# Interface edits in a minibinder against a CPA1 family antiporter

The target was a CPA1 family monovalent cation:H+ antiporter, possibly a single domain of it.

Target sequence: MAFGRTSPRDLPLFADLSGREIKDIFRAGEEVSVPAGWSLILEQTPPDAAYLILAGTASVRVKGEEIAELGPGDIAGEVAVRQNRLRTATVTARSRLQLLHFTREKFDDLTTRLPNFRDAIDATIAERRGPQPNA

Starting binder sequence: MNMAAEFHVSLELARGAHYLIVRGKDPALKEEARQQAVMLLRYMISLVREGGASIASEESKRTLRDMYRESAGLDPRFDDVRRLLRELVRLVNN

The predicted pose of the binder on its target:
Amino acid sequence: MAFGRTSPRDLPLFADLSGREIKDIFRAGEEVSVPAGWSLILEQTPPDAAYLILAGTASVRVKGEEIAELGPGDIAGEVAVRQNRLRTATVTARSRLQLLHFTREKFDDLTTRLPNFRDAIDATIAERRGPQPNA
Amino acid sequence: MNMAAEFHVSLELARGAHYLIVRGKDPALKEEARQQAVMLLRYMISLVREGGASIASEESKRTLRDMYRESAGLDPRFDDVRRLLRELVRLVNN
Repeated sequence: MAFGRTSPRDLPLFADLSGREIKDIFRAGEEVSVPAGWSLILEQTPPDAAYLILAGTASVRVKGEEIAELGPGDIAGEVAVRQNRLRTATVTARSRLQLLHFTREKFDDLTTRLPNFRDAIDATIAERRGPQPNA
Repeated sequence: MNMAAEFHVSLELARGAHYLIVRGKDPALKEEARQQAVMLLRYMISLVREGGASIASEESKRTLRDMYRESAGLDPRFDDVRRLLRELVRLVNN
């Protein structure tokens, strides 16, 4: 089985979404691949896109310090897009990434039209920013 | 491989790096941006050489020309970025 490859439609983010909602999400986004070492997001840049990780992992850094790791089902860049503020972190591919890329406009449209998707994203973010492992 | 999609997203990432190079104030972030811009521009050049100029949309061609224009007058440390931008602009308008 190839490392980092999960069927895109089996991600936990999509568990409570209908088939139609999942199809809408994939239609609005664009599937792309990014090699290890490339940064999807550089801190202090304008929020012009959000990325759903389909496979692989990425580091999240603030002022050079790694503060988190993202993996399949996680979304990079969504906070700055939703708040229309400059990026506060750098997101760099740790492995080759398979991504679903959304322009800011497409992402805003999806989260407005698909409240279950918005709720799933919010739940994923809350888990990612939740307590340390012994909490 | 969807070369047009990879070109488009690579250009978007390069625009982010370019923004820091032109407008950023943090030297460490600007150097990181330079390294990323060099990698991305080289990759995009390879995509165009393999897939032809048509993988770049008219909007992408316009964006690249604007980025190259904005790179005029940058510190010589960014000459590698400027040279790669010039080459990429030439290839997509071929």

All structures and binding outcomes here were computed rather than measured, so they are best read as informed guesses.

## Helix 1 and its neighbors on helix 2

The binder with V9A/L13Y was predicted to fall far short of the starting design, which served as the reference. On binder helix 1, Val9 had rested against target Val32 and His101, whereas the shorter Ala9 reached only Val32. Binder Tyr13 kept leucine's contact with target Leu40 and added Val34 and Tyr51, so touching more residues did not ensure a better fit.

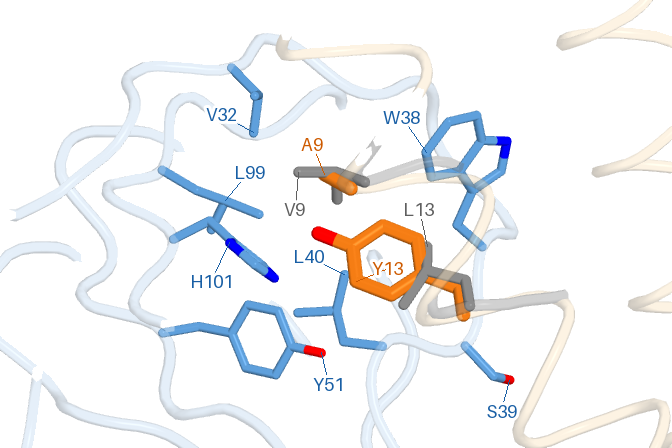
V9A and L13Y, with old side chains in gray, new ones in orange and target residues, including Val32, Leu40, Tyr51 and His101, in blue. Only one of the repeated predictions is pictured each time, with dashes for its possible hydrogen bonds; a bond that most other predictions lack is treated as absent in the text.

The E12P/E32A/A33K mutant was dropped, with much weaker predicted binding. Binder Glu12 had hydrogen-bonded to target His101, and binder Glu32 had formed a salt bridge with target Arg61, while Ala33 had no stable partner. The mutant could not be placed reliably on the target. Proline may have distorted helix 1, and alanine could not supply the salt bridge.

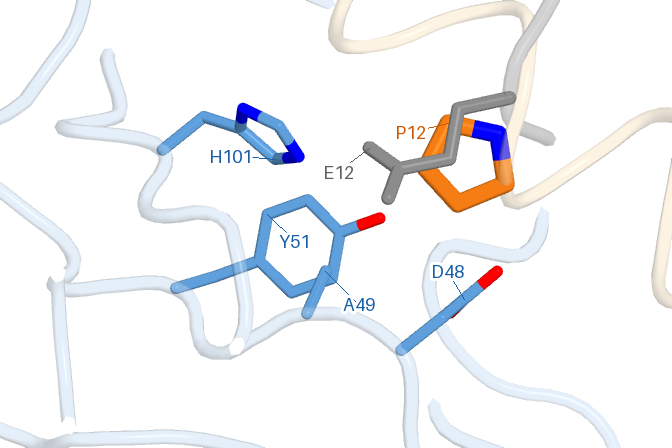
E12P beside target Asp48, Ala49, Tyr51 and His101.

L20D/L29H was expected to weaken binding greatly. Both binder leucines had leaned on one target loop, Leu20 against Leu42, Gln44 and Thr45, and Leu29 against Glu43 and Gln44. No dependable arrangement emerged for the mutant, perhaps because burying a charged aspartate near target Leu42 would be costly.

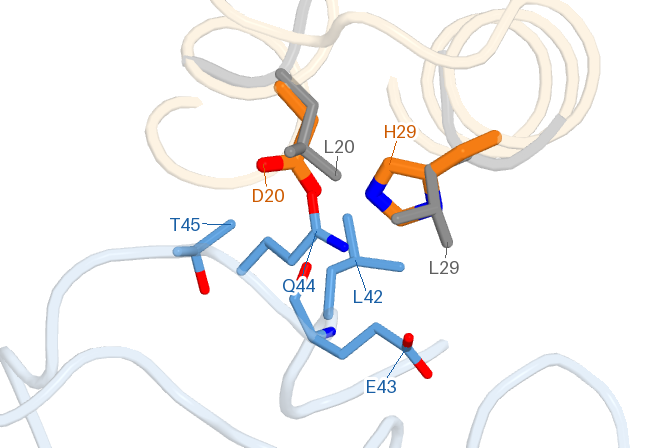
L20D and L29H, overlaid on the reference pose, near target Leu42, Glu43, Gln44 and Thr45.

Swapping in E6Q/S10H/Y19N left a far weaker binder in the prediction. Binder Gln6 gained contact with target Val32 and a hydrogen bond to the Glu31 backbone, and binder His10 settled against target Trp38. However, Asn19 lost the hold that the binder's tyrosine had on target Thr45 and Pro46. Losing that ring may have outweighed the new contacts.

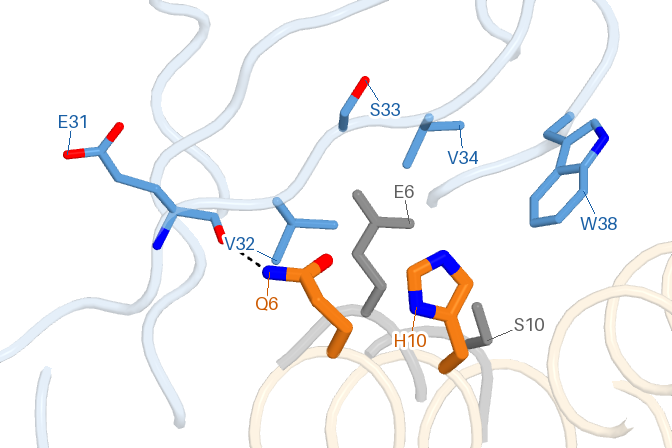
E6Q and S10H with target Glu31, Val32, Ser33 and Trp38.

Applied to the reference, A17R/E32R strongly disfavored modelled binding. Binder Ala17 had only grazed target Leu42, and binder Glu32 had paired with target Arg61. The mutant's position was uncertain, but reversing that charge would plausibly repel Arg61, and a long arginine at position 17 may have lacked room.

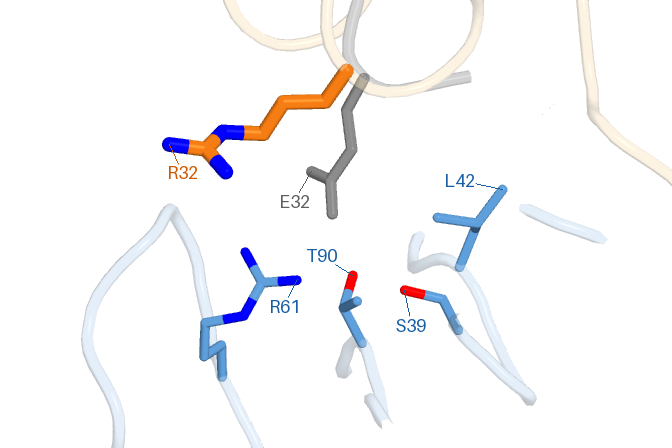
E32R, overlaid on the reference pose, near target Ser39, Leu42, Arg61 and Thr90.

## Around target Trp38 and Ser39

The binder with S10W/A33D was predicted to underperform the reference by a wide margin. Binder Ser10 had just brushed target Trp38, and binder Ala33 had made no lasting contact. With no trustworthy mutant complex, the contacts did not explain the loss, although tryptophan is bulky and aspartate tends to destabilize helices.

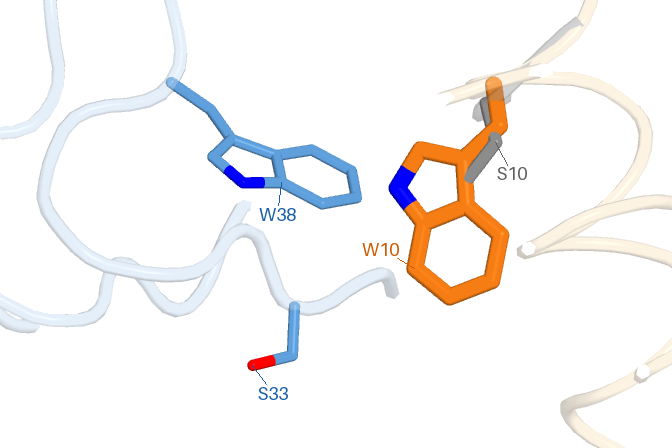
S10W beside target Ser33 and Trp38.

The V9S/Q36T/Y43W mutant was set aside, as it was computed to bind much more weakly. Binder Val9 had touched target Val32 and His101, binder Gln36 had hydrogen-bonded to the target's Ser39 backbone, and binder Tyr43 had lain against target Trp38. Disturbing these sites together left no clear binding mode, and no single edit could be blamed.

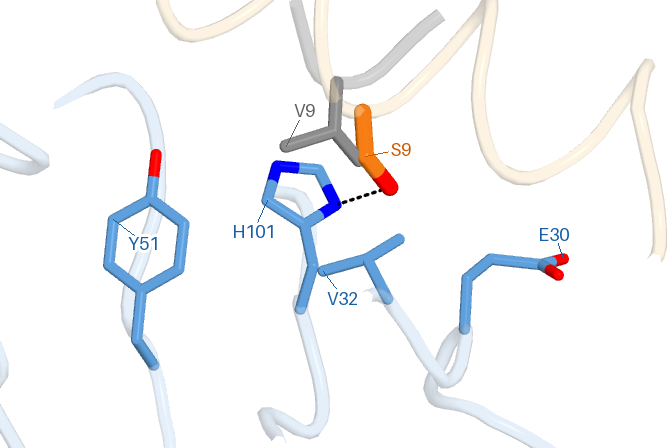
V9S with target Glu30, Val32, Tyr51 and His101.

## Along the target from Ser39 to Tyr51

E12H/L29Y was expected to leave binding about as it was. Binder Glu12 had bonded to target His101 but sat near the like-charged Asp48. His12 instead hydrogen-bonded to target Asp48 and Tyr51 and touched Ala49. Binder Tyr29 kept the contacts with target Glu43 and Gln44 and added a hydrogen bond to Glu43. The new bonds may only have repaid the cost of displacing water, and neither edit was kept.

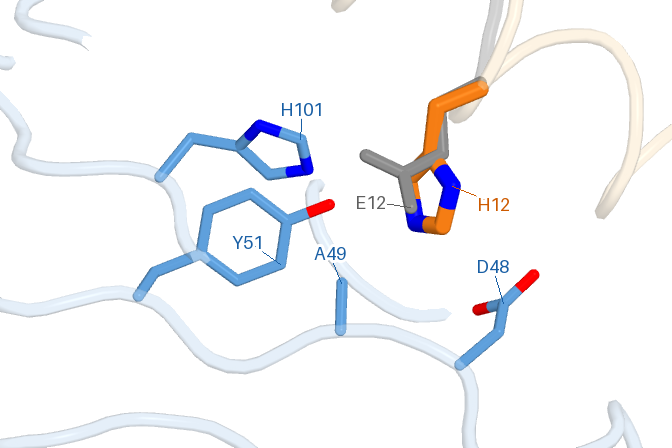
E12H among target Asp48, Ala49, Tyr51 and His101.

Swapping in E12T/L20V gave a binder predicted to be about as good as the reference, which stayed unchanged. Binder Thr12 shed both the repulsion from target Asp48 and the bond to His101. Binder Val20 still met target Leu42 but no longer Gln44 or Thr45. Relief at one site may have offset a loss at the other.

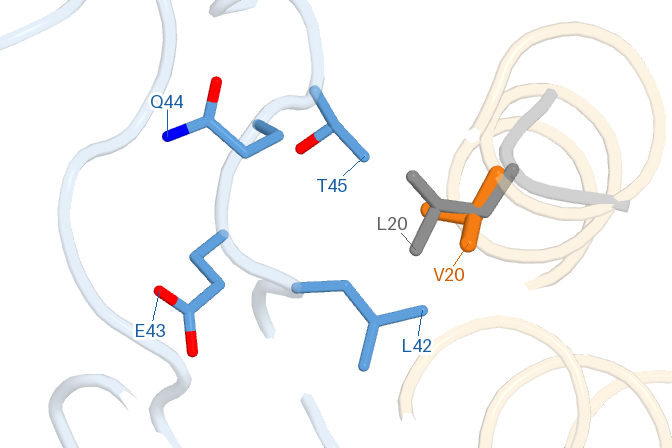
L20V against target Leu42, Glu43, Gln44 and Thr45.

Applied to the reference, V9S/Q36S heavily disfavored computed binding. Binder Ser9 retained target Val32 but lost His101, and binder Ser36 gave up the hydrogen bond to the target's Ser39 backbone. Serine was probably too short to stand in for glutamine, and too small and polar to replace valine.

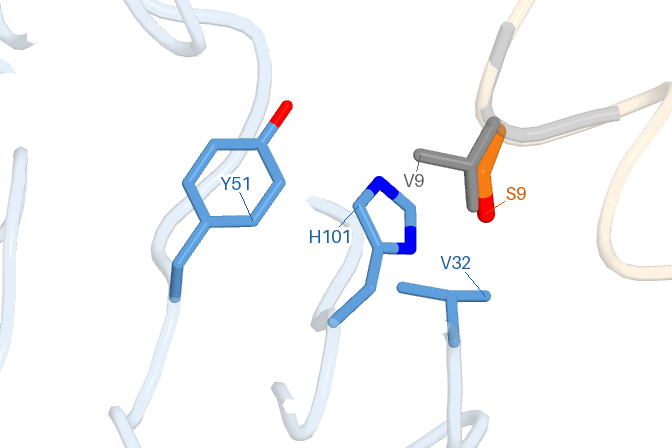
V9S facing target Val32, Tyr51 and His101.

The binder with G16Y/Q36I was predicted to trail far behind the reference. Binder Gly16 had skimmed target Leu42 and Thr45, where a tyrosine might not fit. The side chain of binder Ile36 could not reproduce glutamine's hydrogen bond to target Ser39. Either could explain why the mutant found no settled position.

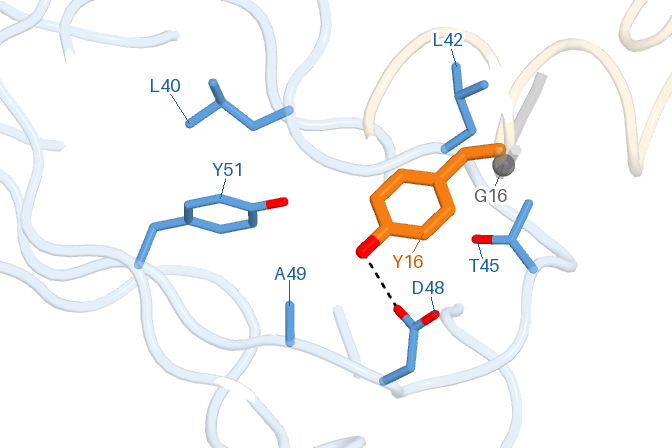
G16Y near target Leu40, Leu42, Thr45 and Tyr51.

## Opposite target Leu40 and Pro46

The L13A/Y19Q mutant was discarded for much poorer predicted binding. Binder Ala13 no longer reached target Leu40, and binder Gln19 kept only a faint touch on target Pro46, where tyrosine had covered both Thr45 and Pro46. Both edits removed nonpolar surface, which likely helped hold helix 1 against the target.

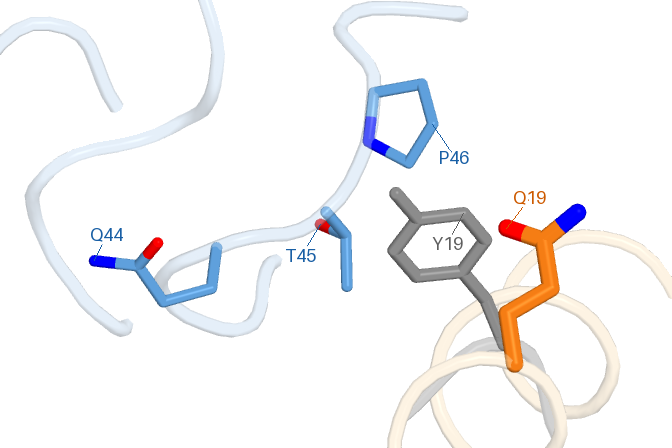
Y19Q beside target Gln44, Thr45 and Pro46.

L13Y/Y19I was expected to weaken binding sharply. It replaced the binder residues lying on target Leu40 and on Thr45 and Pro46, and the resulting complex was too uncertain to read. Both new side chains were sizable and largely hydrophobic, suggesting that shape also mattered at one or both sites.

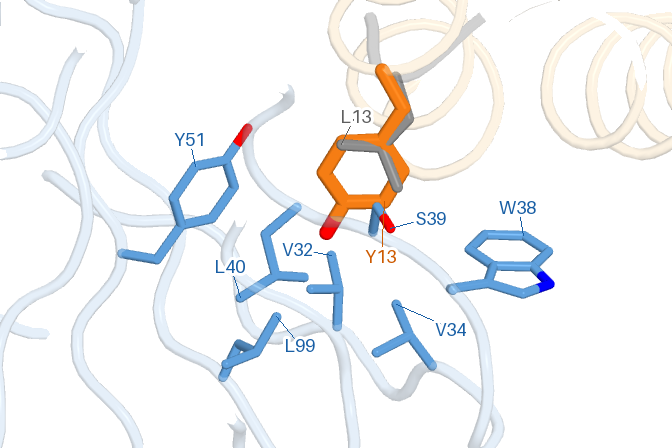
L13Y among target Val34, Trp38, Leu40 and Tyr51.

Swapping in L13E/D26E produced a much weaker binder, as modelled. Binder Glu13 still met target Leu40 and gained a hydrogen bond to Tyr51, while binder loop position 26 had no stable target contact before or after. That bond probably could not compensate for putting a carboxylate in a hydrophobic patch.

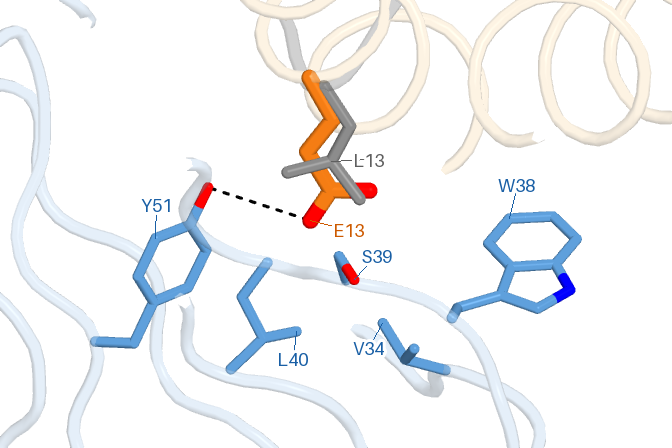
L13E with target Val34, Trp38, Leu40 and Tyr51.

Applied to the reference, E12N/L13N disfavored predicted binding, though less severely. Binder Asn12 hydrogen-bonded to target Asp48 instead of His101, and binder Asn13 touched target Leu40 and bonded to Tyr51. A neutral amide may have been easier to bury than a charge, yet still a poor substitute for leucine.

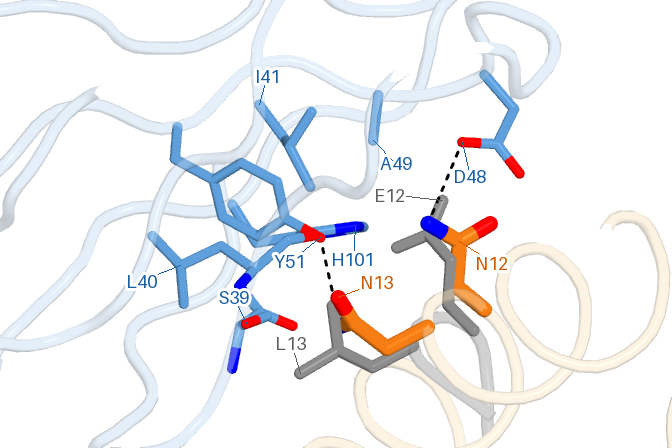
E12N and L13N near target Leu40, Asp48, Tyr51 and His101.

## The two ends of helix 1

The binder with E6S/Y19M/L20K was computed to fare far worse than the reference. Binder Glu6 had scarcely met target Ser33, whereas binder Tyr19 and Leu20 had together covered target Leu42, Gln44, Thr45 and Pro46. The mutant had no convincing placement, possibly because a ring was lost and a charge added along the same loop.

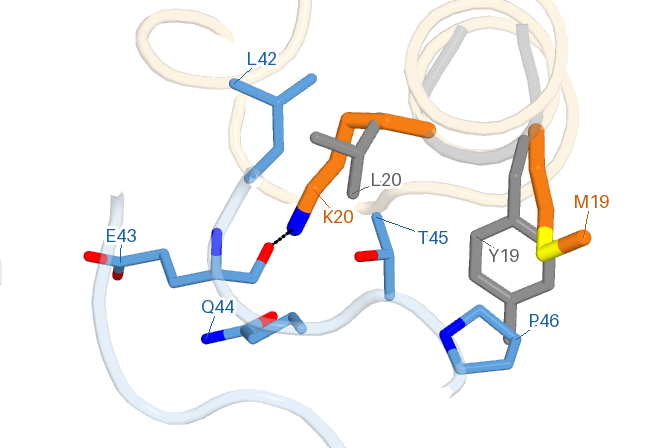
Y19M and L20K along the target loop from Leu42 to Pro46.

The E6Q/R82V mutant was a keeper, predicted to bind better, and became the reference. Where glutamate had only brushed target Ser33, binder Gln6 hydrogen-bonded to its backbone and lay against target Val32. An amide can donate a hydrogen bond, which a carboxylate cannot. Binder position 82, on helix 4, had no regular target contact in either form, though an indirect contribution remained possible. E6Q had also been part of E6Q/S10H/Y19N, where its companions presumably masked any benefit.

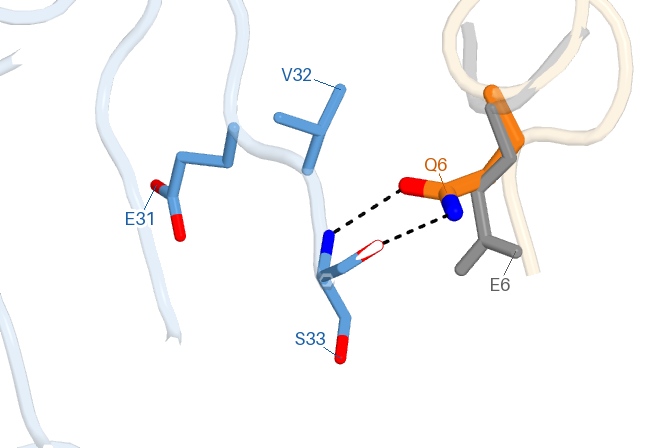
E6Q beside target Glu31, Val32 and Ser33.

L20V/R90E was expected to weaken binding relative to this new reference, and was not kept. Binder Val20 again reached only target Leu42, while binder position 90, on helix 4, stayed out of the interface. Binder Gln6 also lost its contact with target Val32. Since L20V had been tolerated alongside E12T, either its cost had been offset there or R90E did indirect harm here.

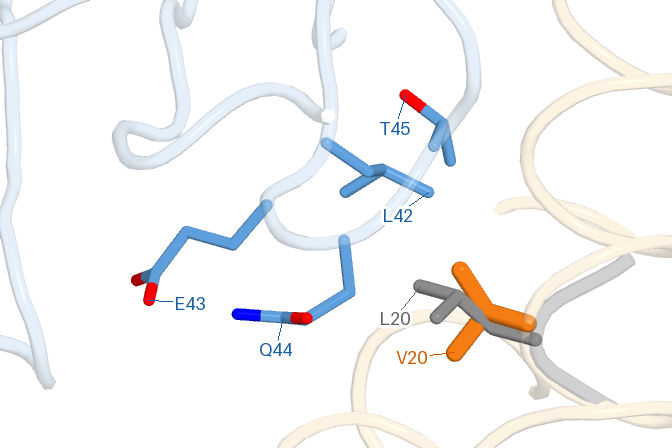
L20V opposite target Leu42, Gln44 and Thr45.

Swapping in E12K/L20Y/L40A made the binder stronger in the prediction, and all three edits were carried forward. Binder Lys12 lay against target His101, giving up the hydrogen bond but removing the negative charge near target Asp48. Binder Tyr20 met only target Gln44, and binder Ala40 still touched target Trp38.

Contacts also shifted elsewhere. Binder His8 gained a hydrogen bond to target Glu30, and binder Leu13 and Gln36 both came against target Trp38. Meanwhile, binder Leu29 lost target Gln44, and binder Glu32 lost target Leu42. Charge relief and a small reseating of the helices may have produced the gain, but no edit was tested alone.

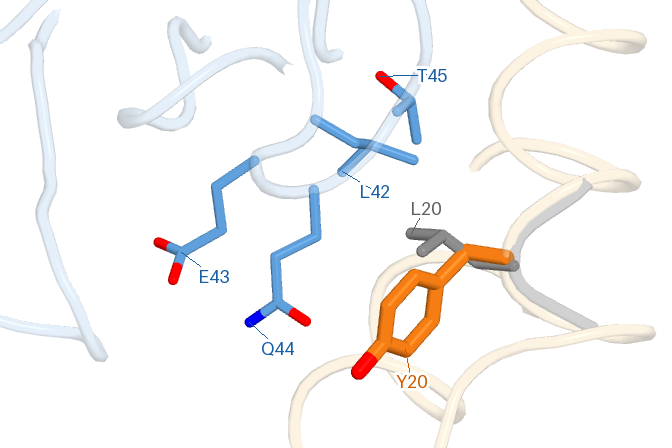
L20Y with target Leu42, Glu43, Gln44 and Thr45.

## The whole interface

The best design by predicted binding carried E6Q/E12K/L20Y/L40A/R82V, and its interface was modelled with confidence.

Final binder sequence: MNMAAQFHVSLKLARGAHYYIVRGKDPALKEEARQQAVMALRYMISLVREGGASIASEESKRTLRDMYRESAGLDPRFDDVVRLLRELVRLVNN

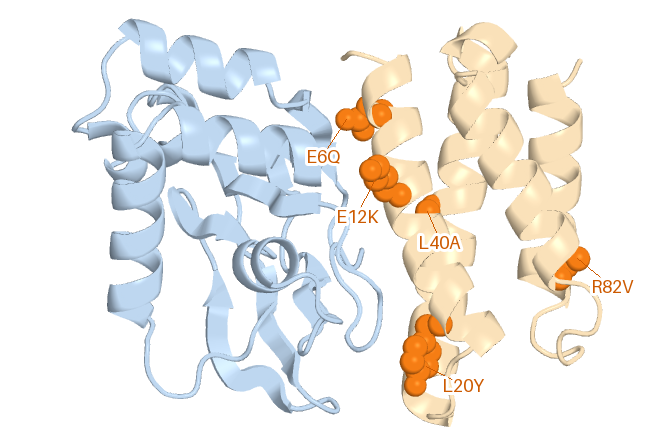
The final complex, with the target in pale blue, the binder in pale orange and side chains that differ from the start as orange spheres.

Because every mutant combined edits, the preferences at single positions remained inferences. On binder helix 1, the predictions favored a well-fitted hydrophobic face: Val9 against target Val32 and His101, Leu13 against target Trp38 and Leu40, and the Tyr19 ring over target Thr45 and Pro46. On helix 2, they favored Gln36, long enough to bond to the target's Ser39 backbone, and an acidic Glu32 opposite target Arg61. Binder Met39, Ala40 and Tyr43 gathered around target Trp38.

Other binder positions allowed more choice. The favored combination had a neutral amide at position 6 beside the target's Ser33 backbone, histidine at 8 bonded to target Glu30, and lysine rather than an acid at 12, near target Asp48. Leucine or tyrosine suited binder positions 20 and 29, along target Glu43 and Gln44.

The predictions went against mutants that shrank binder Val9, replaced Leu13, Tyr19, Glu32 or Gln36, or put a charge at position 20. They also disfavored those with proline in helix 1 or bulky residues at binder positions 10, 16 and 17. Added hydrogen bonds did not rescue predicted binding when the hydrophobic face had been compromised.